Nanobody variants against arsenate reductase

The target was arsenate reductase: MVVIHHNPDCGTSRNVLNIIKAAGYTPTVIEYLKEGWTKAQLLALFAATNLTPKTALRVSKSPAQELGLLSEDVTEETILEAMLEYPILVNRPIVCSEKGVKLCRPSETVLDLLEKWPEDEFYKEDGERVITTA

The starting nanobody, numbered sequentially along its chain, was: AVQLQASGGGFVQPGGSLRLSCAASGFTSPNYVIGWFRQAPGKEREFVSFIDWSGGATYYEDSVKGRFTISRDNSKNTVYLQMNSLRAEDTATYYCAAFIHNDVTGLVDEYWGQGTQVTVSS

Predicted starting complex, target first:
Amino acid sequence: MVVIHHNPDCGTSRNVLNIIKAAGYTPTVIEYLKEGWTKAQLLALFAATNLTPKTALRVSKSPAQELGLLSEDVTEETILEAMLEYPILVNRPIVCSEKGVKLCRPSETVLDLLEKWPEDEFYKEDGERVITTA
Amino acid sequence: AVQLQASGGGFVQPGGSLRLSCAASGFTSPNYVIGWFRQAPGKEREFVSFIDWSGGATYYEDSVKGRFTISRDNSKNTVYLQMNSLRAEDTATYYCAAFIHNDVTGLVDEYWGQGTQVTVSS
Repeated sequence: MVVIHHNPDCGTSRNVLNIIKAAGYTPTVIEYLKEGWTKAQLLALFAATNLTPKTALRVSKSPAQELGLLSEDVTEETILEAMLEYPILVNRPIVCSEKGVKLCRPSETVLDLLEKWPEDEFYKEDGERVITTA
Repeated sequence: AVQLQASGGGFVQPGGSLRLSCAASGFTSPNYVIGWFRQAPGKEREFVSFIDWSGGATYYEDSVKGRFTISRDNSKNTVYLQMNSLRAEDTATYYCAAFIHNDVTGLVDEYWGQGTQVTVSS
């Protein structure tokens, strides 16, 4: 069982999805930009990943700066509430398996969540090699 | 099975205090959040405060910050909500709730206790 909170417009998210498939899984793909988040969902995922709203915040190519979320004075709850209104603010991809929950940045960290790995070397979309043998 | 038992509600005058308790049992993982929602008549249920059971991080809805304090006692598997400086708008049914990642389904499971009534009236 593997679940990915996926953004198909994100290269890191696509690389993670492709590693999961290359390892022989059929993952459940949740497109969080379409589905949105609930507060309960985010809090449970953050607890499981050992993240906070601040450390899970997507800064690049998001409205984080325009919303004042980069200020030193911003609270974790303010960031969390913004994530409910603007799902793009949650960093990606968050992946769930029987081995745990992880924000898989860089993409190869998803291997820590998999019992089986791709049999051959895996190449990211930009040509970077991911070592998939122990 | 996960069970949540809320208690401690009551009738109080504005400016008063109450402490809510939520006894929790049946969790098999420490990676969950537990805390409180509330629902006033005719309104949607809203977040009040949660605590990350394993990491101890706390979260508060803006209108209760500085007035409410969430805490836990691991020896009693109990979460407390100390509510000070109570206002009429705090009147609601308060629900203890817990949310945990389910490593079989990959989804977040929700657990809800019975409500306990808090009434703040002059």

All structures here were computer models, and every effect on binding was predicted from them rather than measured.

The first variant carried G106→I in the binder's CDR3, where the glycine had only brushed the target's M1, V3 and C96. The edit was predicted to be very harmful, and the starting design remained the incumbent. No reliable binding pose emerged. The loop may lie too close to the target to admit a branched side chain, or it may need a backbone shape that glycine adopts easily.

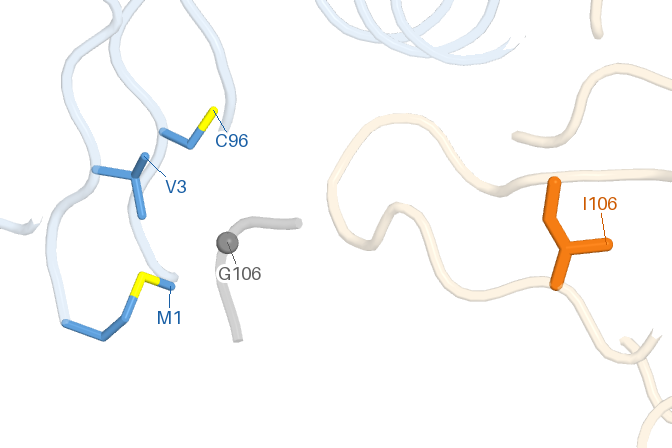
G106→I overlaid on the incumbent's pose, with the old residue in gray, the new side chain in orange and target M1, V3 and C96 in blue. In every panel, a dashed line is a polar contact in that particular model; the text goes by what most predictions agree on, which may be fewer bonds.

In CDR2, F50→R replaced a phenylalanine that rested against L43 on a target helix. This was predicted to do severe harm and was not kept. The nanobody could not be placed with confidence, plausibly because a charged group is costly to bury against a leucine.

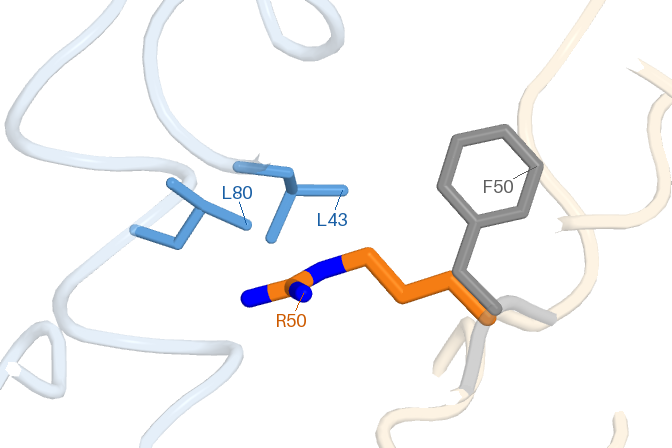
F50→R superimposed on the incumbent's pose, beside target L43 and L80.

The next variant combined D52→Y in CDR2 with L107→F in CDR3. The aspartate had packed against target A47, while the leucine had grazed target I30. The pair came out as harmful in the prediction and was dropped. Its pose was uncertain. Either aromatic ring might have crowded the interface, but their effects could not be separated.

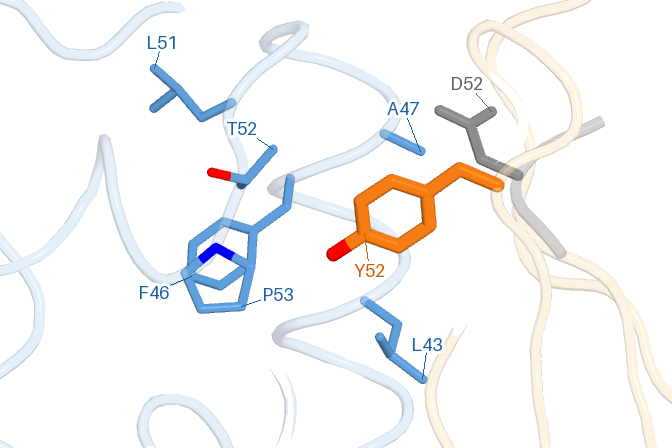
D52→Y among target L43, F46, A47, L51, T52 and P53.

Y59→H changed a CDR2 tyrosine that lay across the target's L43 and P53. The predicted effect was strongly harmful, so the incumbent stood. There was no dependable complex to inspect, but histidine is smaller and more polar than tyrosine and probably covered this nonpolar patch poorly.

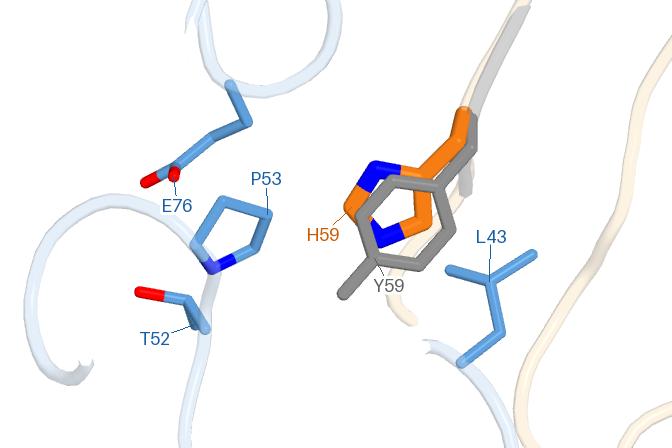
Y59→H laid onto the incumbent's pose, with target L43, T52, P53 and E76.

F50→Y was then paired with L107→F, altering the binder's ring on target L43 and its light contact with target I30. Together they were predicted to be very harmful, and neither was retained. The model settled on no clear pose. Tyrosine adds only a hydroxyl, so if position 50 was responsible, it may dislike polar groups, as the arginine result also suggested. However, L107→F could have contributed here as well.

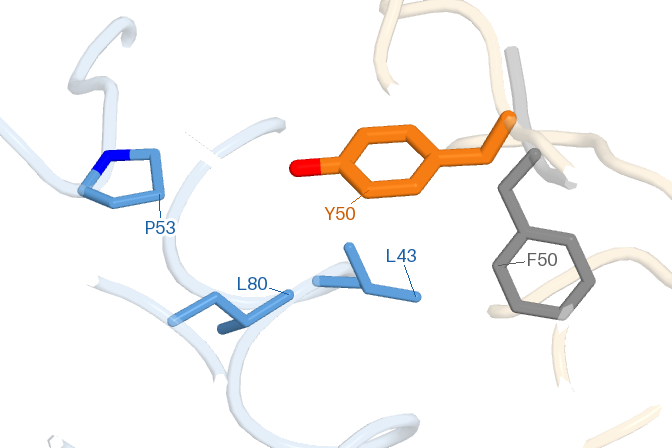
F50→Y near target L43, P53 and L80.

Another variant made N31→G in CDR1 and H101→Y in CDR3. The asparagine had leaned on target A48, and the histidine on the target's strand residues C96 and V101. This combination was predicted to be harmless but no real gain, and the incumbent stayed. G31 had no consistent contact, whereas Y101 kept the histidine's partners and added a hydrogen bond to the backbone of target S97. A loss and a gain may have cancelled, or neither may have mattered much.

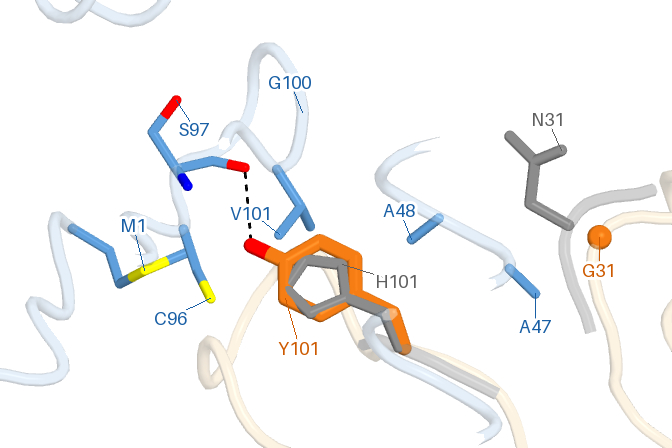
H101→Y and N31→G, with target residues including A47, A48, C96, S97 and V101.

Y59→M returned to the binder tyrosine over target L43 and P53. Methionine was predicted to be harmful and was set aside. It gave no trustworthy pose, although the penalty was smaller than with histidine. A flexible nonpolar chain may replace some of the tyrosine's packing while lacking its broad, rigid face.

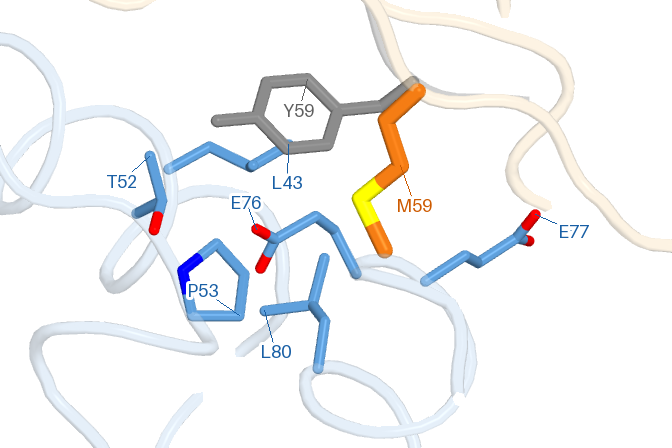
Y59→M overlaid on the incumbent's pose, near target L43, P53, E77 and L80.

H101→Y appeared again, now with D109→F in the same loop. The histidine had contacted target C96 and V101, and the aspartate had no lasting contact with the target. Heavy harm was predicted, leaving the incumbent in place, and the binding geometry was unresolved. Since Y101 had been tolerated alongside G31, suspicion fell on D109→F, which perhaps disturbed the shape of CDR3.

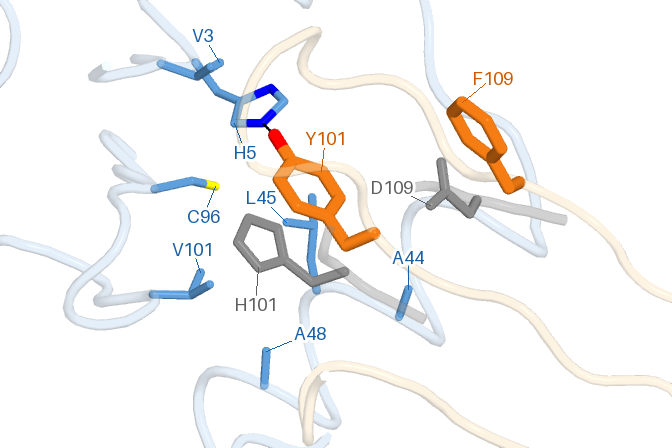
H101→Y and D109→F, with target residues including V3, H5, A44, C96 and V101.

Also in CDR3, T105→V came with V108→A. The threonine had skimmed target M1 and V3, and the valine had sat against the target's helical Q41 and A44. The variant was rejected, its edits predicted to be very harmful. No convincing pose was found. Shortening V108 could have left a gap against the helix, though the loss of the threonine hydroxyl might also have mattered.

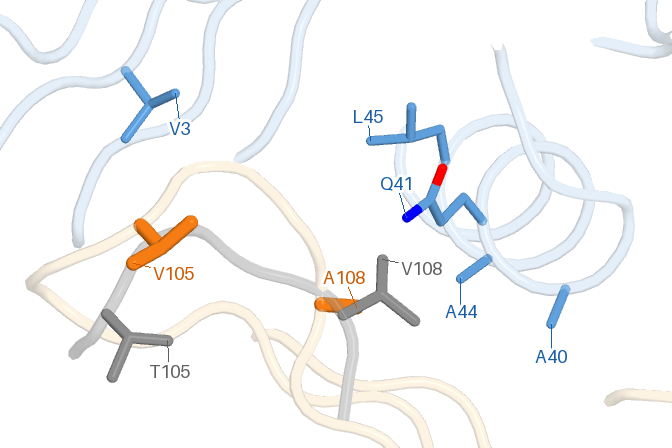
V108→A and T105→V beside target V3, A40, Q41, A44 and L45.

F99→V and G106→P changed a CDR3 phenylalanine that packed on target A40 and the glycine lying lightly against target M1, V3 and C96. In the prediction they were severely harmful, and the starting design was still the incumbent. The complex could not be modelled reliably. Proline restricts the backbone, so the result fitted a need for glycine at 106, but valine may also have been too short at 99.

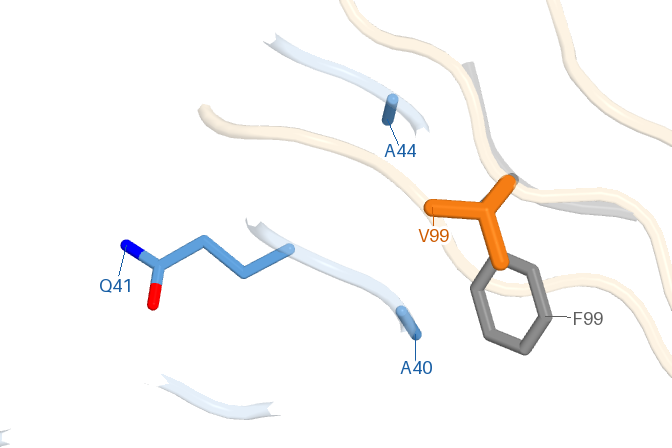
F99→V superimposed on the incumbent's pose, with target A40, Q41 and A44.

Next came D52→E in CDR2 and D103→Y in CDR3. The binder's D52 had rested on target A47, while D103 had made only glancing contact with target M1, S97 and E98. The pair was predicted to be very helpful, and this variant became the incumbent. E52 still met A47, and Y103 packed against target G100 and V101. Elsewhere, binder Y60 gained a backbone hydrogen bond to target E77, and binder F99 reached target L43. The tyrosine plausibly added packing surface while removing a negative charge near E98, but neither edit was tested alone.

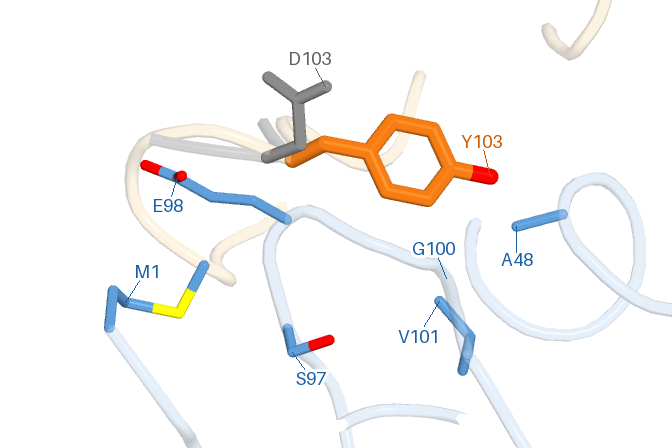
D103→Y with target M1, A48, S97, E98, G100 and V101.

On that background, F99→L replaced the ring that now touched both A40 and L43 of the target. Leucine was predicted to be helpful and joined E52 and Y103 in the new incumbent. It kept both helix contacts, and its neighbours adjusted. Binder V108 picked up target A40, binder Y103 moved from target G100 and V101 to S97, and binder H101 lost its packing on target C96. A somewhat smaller hydrophobic side chain may have let the loop settle more comfortably on the helix.

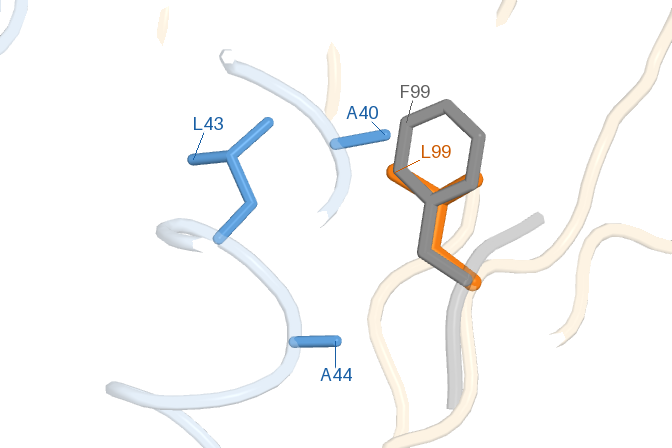
F99→L against target A40, L43 and A44.

N31→G was then tried with V108→I. In this incumbent the asparagine only grazed target A47 and A48, and the valine nestled against target A40, Q41 and A44. The prediction was one of great harm, so neither edit was carried forward. Both new residues kept the old contacts, while binder H101 traded target A48 for C96, changes that hardly explained so large a penalty. Because G31 had been tolerated in an earlier pairing, the extra bulk of isoleucine was the likelier cause.

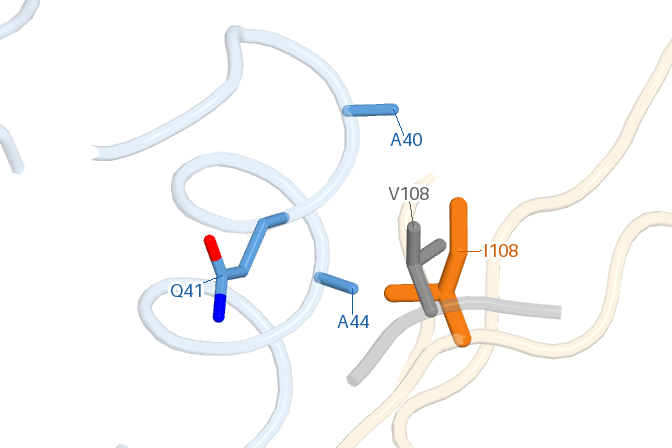
V108→I next to target A40, Q41 and A44.

L99→N put a polar side chain of similar size in place of the leucine on target A40 and L43. It was predicted to be highly harmful, and leucine stayed. The asparagine barely reached A40. Packing was also lost between binder Y59 and target E77, binder H101 and target A48, and binder V108 and target A44, although H101 regained target C96. An amide probably suited this nonpolar surface badly and loosened the surrounding interface.

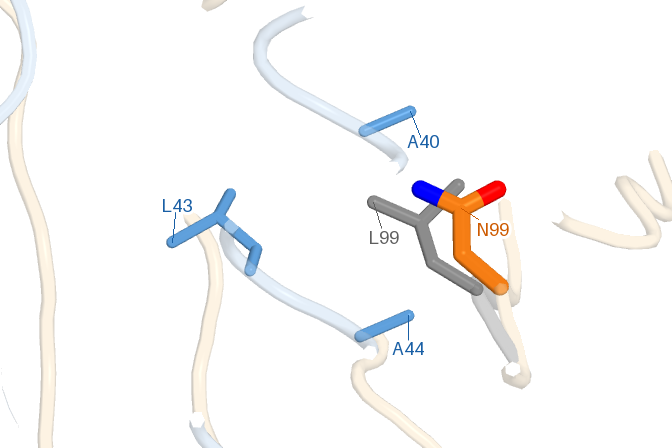
L99→N with target A40, L43 and A44.

In CDR2, A57→R was combined with T58→D. The alanine had made no stable contact, and the threonine had just brushed target E77. These edits were predicted to be helpful, and the variant took over as incumbent. R57 packed against target T52, D58 remained in marginal contact with E77, and binder V33 lost its packing on target L43. The arginine's reach may have extended the interface. An aspartate near a glutamate offered no obvious advantage, but the two edits were not separated.

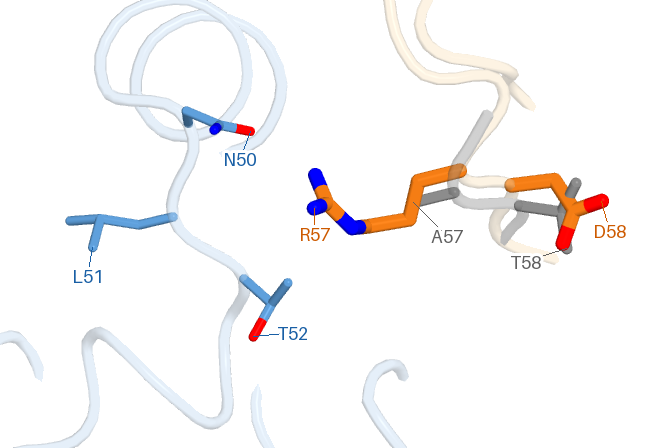
A57→R and T58→D near target N50, L51 and T52.

That variant was the best overall, with a confidently modelled interface and predicted binding far better than the start's. It carried D52→E, A57→R, T58→D, F99→L and D103→Y.

Its sequence was: AVQLQASGGGFVQPGGSLRLSCAASGFTSPNYVIGWFRQAPGKEREFVSFIEWSGGRDYYEDSVKGRFTISRDNSKNTVYLQMNSLRAEDTATYYCAALIHNYVTGLVDEYWGQGTQVTVSS

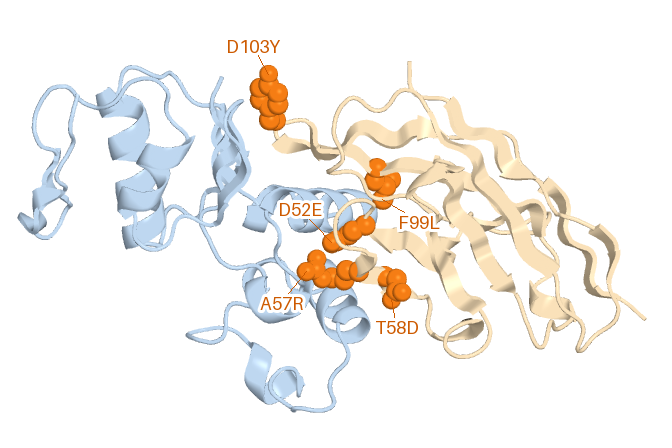
The whole final complex, with the target in pale blue, the binder in pale orange and side chains that differ from the start as orange spheres.

Overall, the predictions favored a binder that covered the target's helical stretch from K39 to A48 with closely fitted, mostly nonpolar side chains. Binder F47 lay on K39, F50 and Y59 on L43, L99 on A40 and L43, and V108 on A40, Q41 and A44. Single edits gave the firmest preferences: phenylalanine over arginine at 50, tyrosine over methionine or histidine at 59, leucine over phenylalanine or asparagine at 99, and glycine over isoleucine at 106, where the final design made a backbone hydrogen bond to target H5.

Around that core, the favored design held target E77 through a salt bridge from binder K65 and a backbone hydrogen bond from Y60, while binder H101 spanned target A44, A48 and V101. The predictions also favored E52 with Y103, which ended up on target S97 and E98, and R57 with D58, though these were supported only as pairs. They argued against charged or small polar groups on the nonpolar helix face, against bulk at 106 and, less certainly, against resizing V108 or placing phenylalanine at 107 or 109.